# Side-chain replacements in a minibinder against bacterial glutamyl-tRNA amidotransferase

The target was bacterial glutamyl-tRNA amidotransferase.

Target sequence: MPTIKERLAEQMKATMKSGDKETLAFVRNLHAAIRKKEIDDRVDLDDAGVQKIISSSMKQRQDSIDQFRQGGREDLVAKETAELNFLKSFMPAQMEESELRTLIDWAVTEAKAASPKDMGNVMKLLMPKIQGRADGKLVNQLVRDRIGQG

Starting binder sequence: MSYEERIKKALKEALETRKKVQEFAAKLEKRIAEGDQTEEVWDILIQLEFTIIDLSALIEKFAVRGEFTESFEKVVEKYKKMLEEYKKMLGE

Folding the sequences together gives this model.
């Protein structure tokens, strides 16, 4: 299965050949963000590292969409939405909240978690199952809520 | 003094290299528009585009954020050599 970086290179070639200038700009933007991080940190990012960059960019696009919509700039909303959808195509399907809550209930029960001191044990069971399909802050909050429900 | 002079030279070289890569990329785009659409020409053009992005990221890190590193010079030299190799491959 090709890496995200390999998929990006193939898309660059395809979009240059087809003349799809909008998608080519999105490819360039993502590649630039990846390279900036690799240069800054002196690392060669794997798919997990690239997915963190994509997640951050998706949040920025969503924030811009919300702001442009509030300002009545639907032309800019459309552009940001197109890039958001492009970025989503590289991410694994996000876990539905109901699925996430089911996993959290299982992990809390399995770890016999009764208080916040048990959070580490819960997360140790949970993280391999989530595999980047849920926001870490949301997961932490939901785990705390579940432990508090007894 | 020598450190500051080295820094200015490295930035100038990166900017000059990016300009040369951009010029060659434009030349290849023209060759493609005129019908020279071999896979080799396309593959090289794609690599030039990635190189422009990489050089732009390095220049920004240095010029805007002030973050010069010794690897900067090595990366710029790598891209200079790569450009000459691509020109040779295409008879340029």
């Amino acid at each position: 299965m090709p890496t995200i970086k390999e998929r990006l290179a193939e898309q660059m070639k395809a979009t240059m050949k087809s003349g799809d200038k909008e998608t080519l700009a999105f490819v360039r933007n993502l590649h630039a963000a990846i390279r900036k991080k690799e240069i800054d940190d002196r690392v060669d990012l794997d798919d997990a590292g690239v997915q963190k960059i994509i997640s951050s960019s998706m949040k920025q696009r969503q924030d811009s969409i919300d702001q442009f919509r509030q300002g009545g700039r639907e032309d800019l909303v459309a552009k940001e939405t197109a890039e958001l959808n492009f970025l989503k195509s590289f991410m694994p399907a996000q876990m539905e909240e109901s699925e996430l809550r089911t996993l959290i209930d299982w992990a809390v029960t399995e770890a016999k978690a009764a208080s916040p001191k048990d959070m580490g044990n819960v997360m140790k069971l949970l993280m391999p199952k989530i595999q980047g399909r849920a926001d870490g802050k949301l997961v932490n909050q939901l785990v705390r809520d579940r432990i508090g429900q007894g | 003094m020598s450190y500051e002079e080295r820094i200015k030279k490295a930035l100038k070289e990166a900017l000059e290299t990016r300009k040369k890569v951009q010029e060659f990329a434009a030349k290849l785009e023209k060759r493609i528009a005129e019908g020279d659409q071999t896979e080799e020409v396309w593959d090289i053009l794609i690599q030039l585009e990635f190189t422009i992005i990489d050089l732009s990221a390095l220049i920004e890190k240095f010029a805007v954020r002030g973050e010069f590193t010794e690897s900067f010079e090595k990366v710029v030299e790598k891209y200079k050599k790569m450009l000459e190799e691509y020109k040779k491959m295409l008879g340029e």

All structures and binding effects were computed rather than measured.

1. The first candidate carried I46V in the binder's second helix, where isoleucine had rested against target residues M12, K13 and M16. Taken on its own, the replacement appeared to favor predicted binding, and this candidate became the template, the design on which further changes were made. Valine kept M12 and K13 but exchanged M16 for target A9. Binder W42 also reached target K13, and binder D54 gained a hydrogen bond to target H31, suggesting that the shorter side chain let the helix settle more favorably.

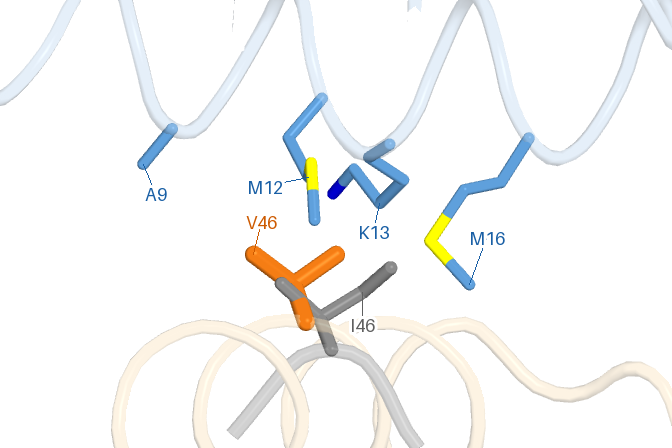
Binder replacement I46V, with the old side chain in gray, the new one in orange and target A9, M12, K13 and M16 in blue. Only one of the repeated predictions is pictured each time, with dashes for its possible hydrogen bonds; the text goes by what most predictions agree on, which may be fewer bonds.

2. D43W and F50W were introduced together in the second helix. Binder D43 had formed a salt bridge with target K13 near the like-charged E10, while F50 had lain against target A9, M12 and H31. Set against the template, this variant was predicted to be a far weaker binder and was dropped. It could not be placed reliably on the target, leaving its contacts unknown. Two bulky indole rings may have crowded the binding face, but neither could be blamed individually.

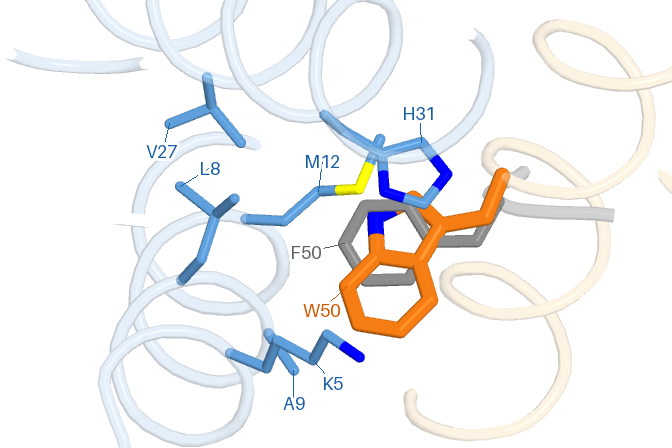
Binder replacement F50W with target K5, L8, A9, M12, V27 and H31.

3. E29K, in the first helix, and V75L, in the third, altered binder positions that had lacked consistent contact with the target. The computed outcome was a gain in binding, and both entered the template. K29 only grazed target M16, as L75 did target R35. Such marginal contacts did not explain the gain, and the two contributions could not be separated.

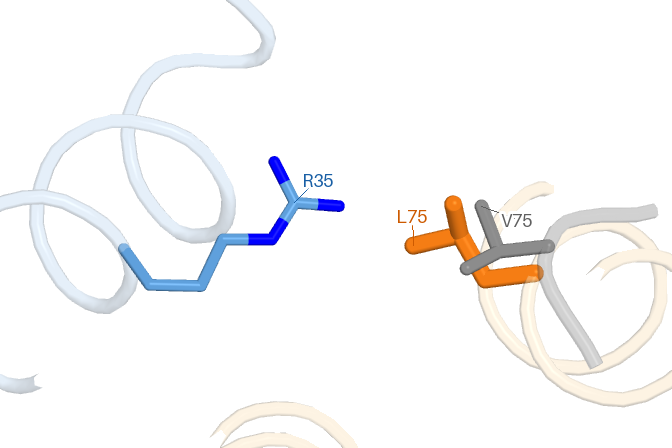
Binder replacement V75L beside target R35.

4. F72L changed a third-helix residue that had no lasting contact with the target. In the prediction it likely disfavored complex formation, so the template stood. Leucine also stayed off the target, but polar contacts shifted elsewhere. Binder K61 lost its hydrogen bond to the backbone of target I39, and binder R65 left target D40 and K36. Binder E60 paired with target K36, while binder K9 approached the like-charged target R42. The effect was presumably indirect, and its cause remained unclear.

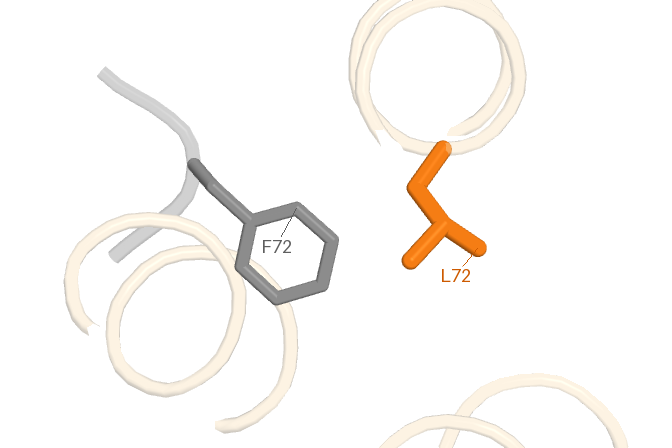
Binder replacement F72L, with the old binder laid onto the new pose and no target residue near enough to draw.

5. V46L was combined with F50Q. Binder V46 had touched target A9, M12 and K13, and F50 had touched target A9, M12 and H31. The pair was classified as reducing predicted affinity and was not retained. L46 traded K13 for target M16, Q50 lost A9, and binder E49 came away from target M12 and M16. A polar amide may have suited this largely nonpolar patch poorly, although the longer leucine could also have displaced the helix.

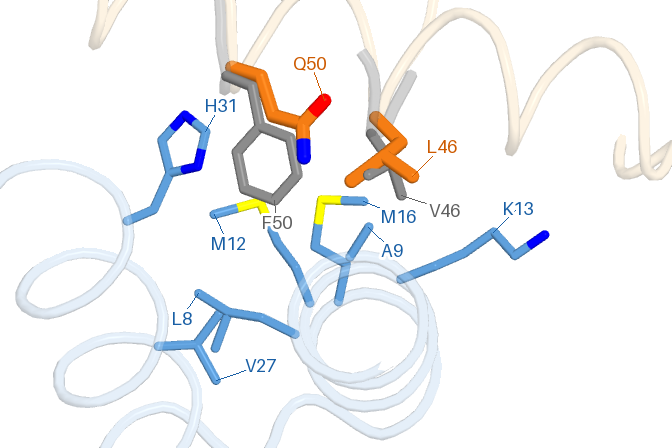
Binder replacements V46L and F50Q with target L8, A9, M12, K13, M16, V27 and H31.

6. The next candidate joined A57L in the second helix, T69S in the following loop and F72D in the third helix. A57 had only brushed target I39, T69 had brushed target R42, and F72 had no regular partner. Relative to the template, the modelled candidate probably bound better, and all three replacements were carried forward. L57 nestled among target A32, R35, K36 and I39, and binder L75 now leaned on I39, although binder K61 lost its hydrogen bond there. S69 and D72 scarcely reached the target. Leucine covering nonpolar surface, including the hydrocarbon stems of arginine and lysine, was a plausible explanation, but its contribution was not isolated.

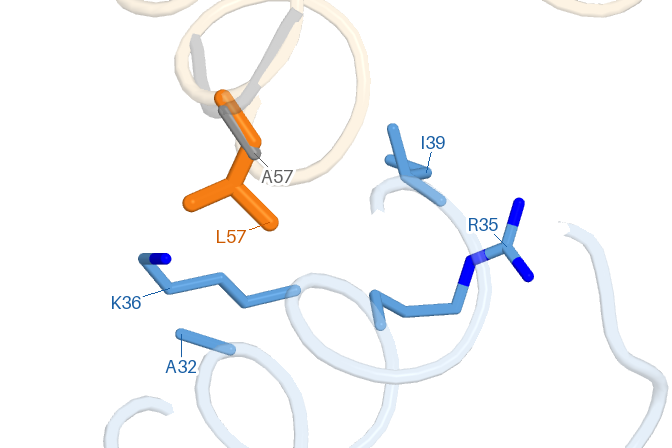
Binder replacement A57L with target A32, R35, K36 and I39.

7. E39K reversed the charge of a second-helix residue that had formed salt bridges with target K13 and K17. By itself, it appeared neutral for predicted binding, and the template kept E39. Both bridges disappeared, and K39 sat near the similarly charged K13. These ion pairs may have contributed little, as is common where water competes for charged groups.

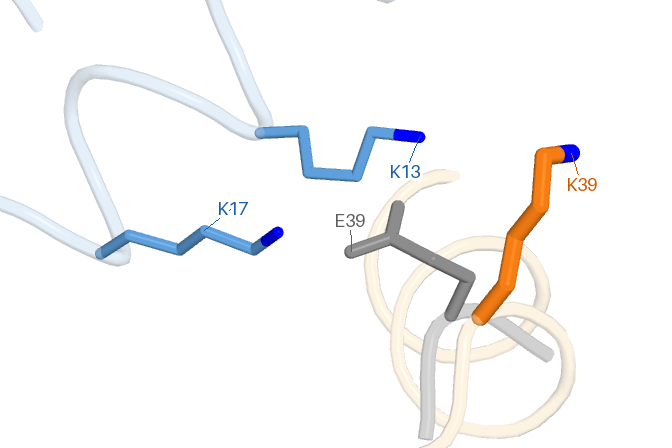
Binder replacement E39K with target K13 and K17.

8. W42Y and E49F were made together in the second helix. W42 had covered target K13, M16 and K17, while E49 had touched target M12 and M16 and formed a salt bridge with R28. Compared with the template, the variant was predicted to be an equivalent binder and was not adopted. Y42 lost M16, which binder V46 picked up, and F49 lay against M12, M16 and R28. New nonpolar contact may have offset the lost bridge and the smaller ring at position 42.

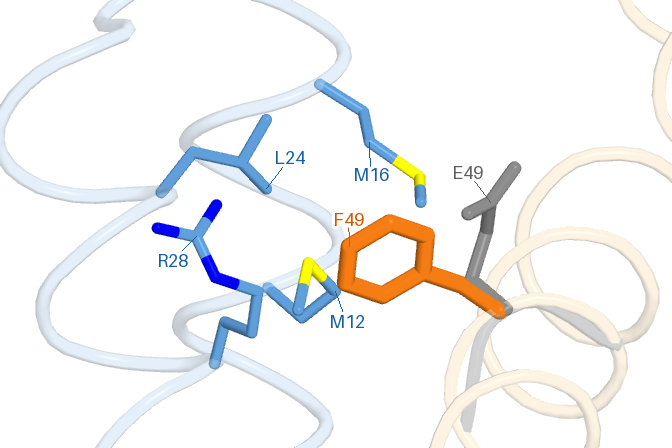
Binder replacement E49F with target M12, M16, L24 and R28.

9. W42Y was then combined with F50V and I53W. W42 had contacted target K13, M16 and K17; F50, target A9, M12, V27 and H31; and I53, target R28, H31 and A32. The outcome was a predicted loss of binding, leaving the template unchanged. Y42 gave up M16, V50 kept only M12 and H31, and W53 reached M12 and V27 while leaving A32. The bridge from binder E49 to R28 broke, and binder L57 also lost A32. Moving bulk from position 50 to 53 may have disturbed the fit, though no single replacement could be held responsible.

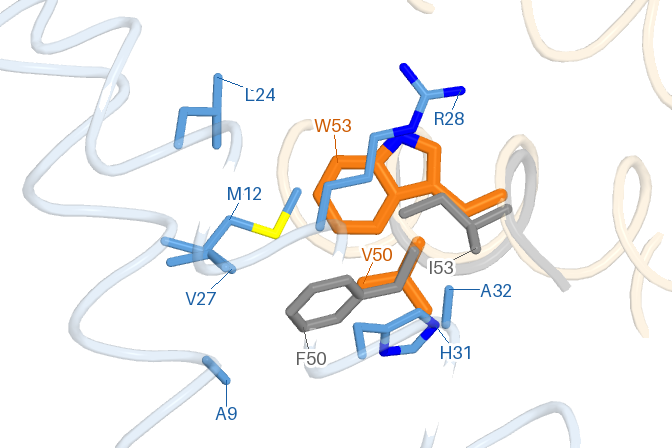
Binder replacements I53W and F50V with target A9, M12, L24, V27, R28, H31 and A32.

10. F50M alone replaced the ring that had rested on target A9, M12, V27 and H31. As modelled, it likely left complex formation unaffected, and F50 stayed. Methionine retained all those partners except V27 and added a backbone-mediated hydrogen bond with H31, while binder E49 lost contact with M12. A long, flexible nonpolar chain could apparently stand in for the aromatic ring.

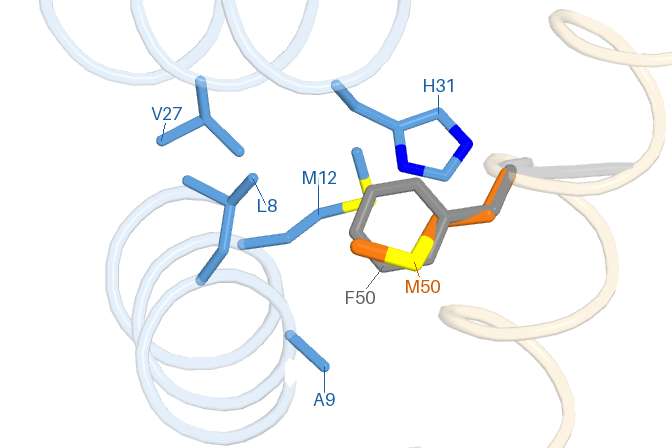
Binder replacement F50M with target L8, A9, M12, V27 and H31.

11. E39D shortened the acidic side chain that had paired with target K13 and K17. It was classified as neutral for computed affinity and was not carried forward. Aspartate formed neither salt bridge and only just reached K17. Like the charge reversal, this suggested that the complex depended little on those pairings.

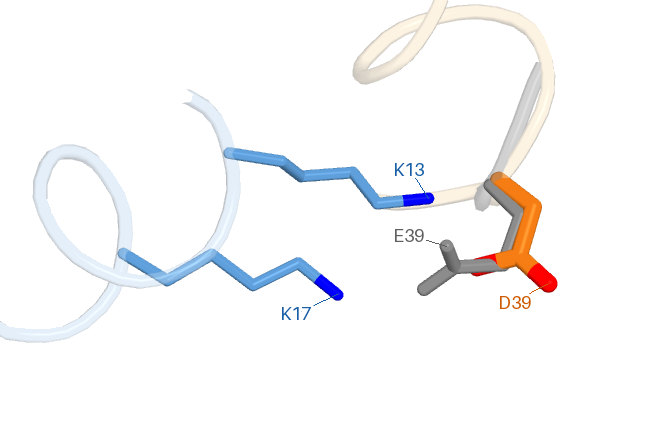
Binder replacement E39D with target K13 and K17.

12. I53L was paired with V64E, both in the second helix. I53 had sat against target R28, H31 and A32, whereas V64 had no persistent target contact. Relative to the template, the candidate was expected to bind about the same, and neither change was kept. L53 held R28 and H31 but lost A32, and E64 found no partner. Leucine, being similar in size and character to isoleucine, probably preserved enough of the packing.

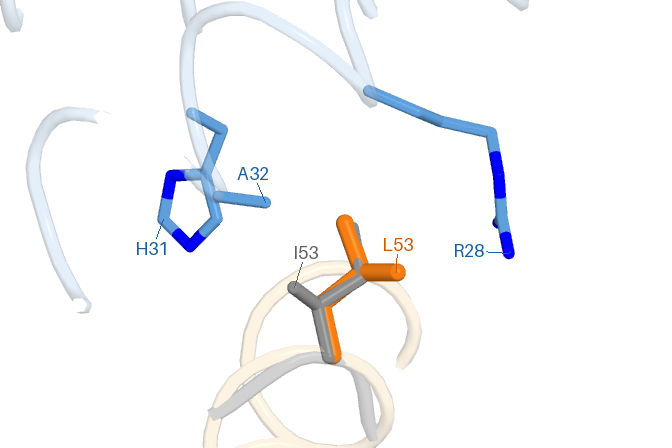
Binder replacement I53L with target R28, H31 and A32.

13. R65D reversed a charge at the end of the second helix, where arginine had bridged to target D40 while lying near target K36. Considered alone, it appeared to make no difference to predicted binding, so R65 remained. Aspartate did not engage the target consistently. Losing an attraction and a repulsion together may have had little net effect, or both may have been weak.

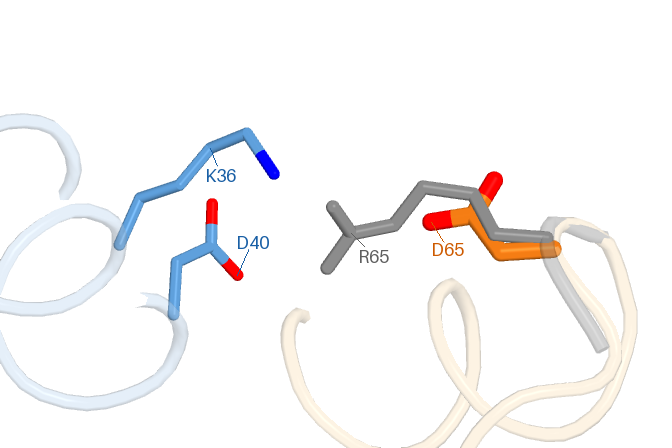
Binder replacement R65D with target K36 and D40.

14. K29V replaced the first-helix lysine that had skimmed target M16. Set against the template, the variant was an equivalent binder in the prediction and was set aside. Valine made no sustained target contact, which implied that neither the positive charge nor its slight touch on M16 was needed.

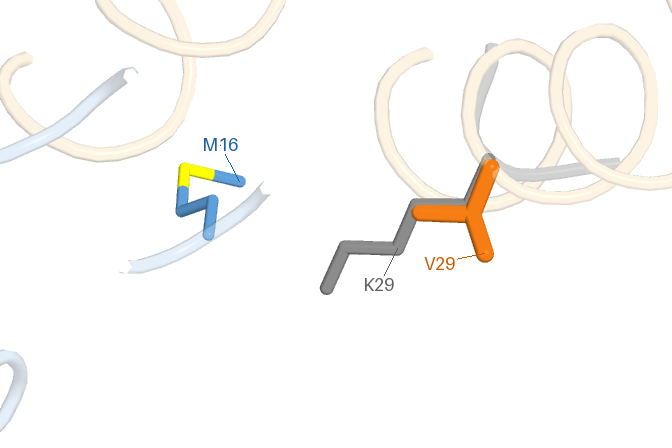
Binder replacement K29V with target M16.

15. F50V, L57V and L75F were introduced together. F50 had met target A9, M12, V27 and H31; L57, target A32, R35, K36 and I39; and L75, target I39. The computed outcome was a loss of binding, and the template was retained. V50 lost A9 and V27, V57 kept the same partners with a shorter chain, and F75 left I39 and merely grazed R35. Binder V46 also lost A9, and binder E49 lost M12. Thinner packing at several sites was a likely cause, although the individual effects were unresolved.

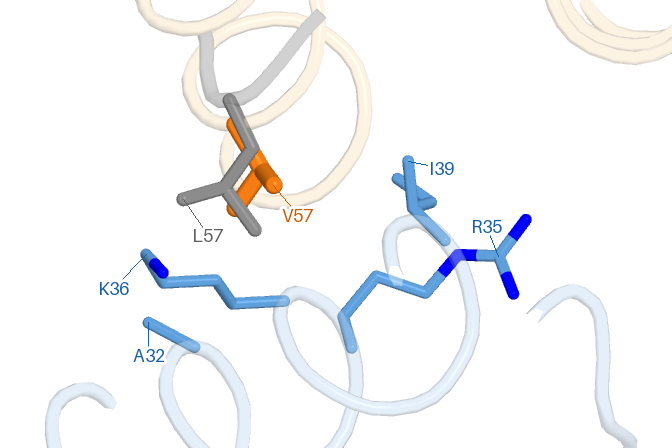
Binder replacement L57V with target A32, R35, K36 and I39.

The best design overall was the sixth candidate, which carried E29K, I46V, A57L, T69S, F72D and V75L and was predicted to bind far better than the start.

Final binder sequence: MSYEERIKKALKEALETRKKVQEFAAKLKKRIAEGDQTEEVWDILVQLEFTIIDLSLLIEKFAVRGEFSESDEKLVEKYKKMLEEYKKMLGE

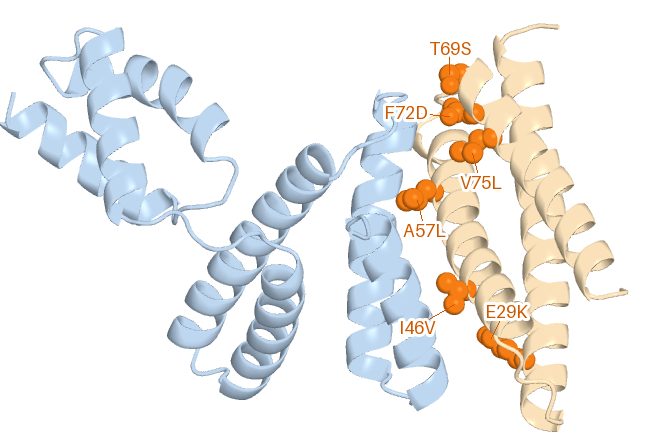
The whole final complex, with the target in pale blue, the binder in pale orange and side chains that differ from the start as orange spheres.

The predictions favored a binder whose second helix presented a row of well-fitted nonpolar side chains. Valine was preferred to isoleucine at binder position 46, against target A9, M12 and K13. Position 50 accepted phenylalanine or methionine against target A9, M12 and H31, and position 53 accepted isoleucine or leucine beside target R28 and H31. Leucines at 57 and 75 covered the area around target I39, although each was introduced alongside other replacements. Binder W42 and L45 flanked this row at target M16, and binder D54 and Y79 made polar contacts with target R35, though L45, D54 and Y79 were never varied.

Charge at binder positions 39 and 65 mattered little to predicted binding. The predictions disfavored F72L, the combinations that put valine or glutamine at position 50, including one with tryptophan at 53, and most strongly the paired tryptophans at 43 and 50.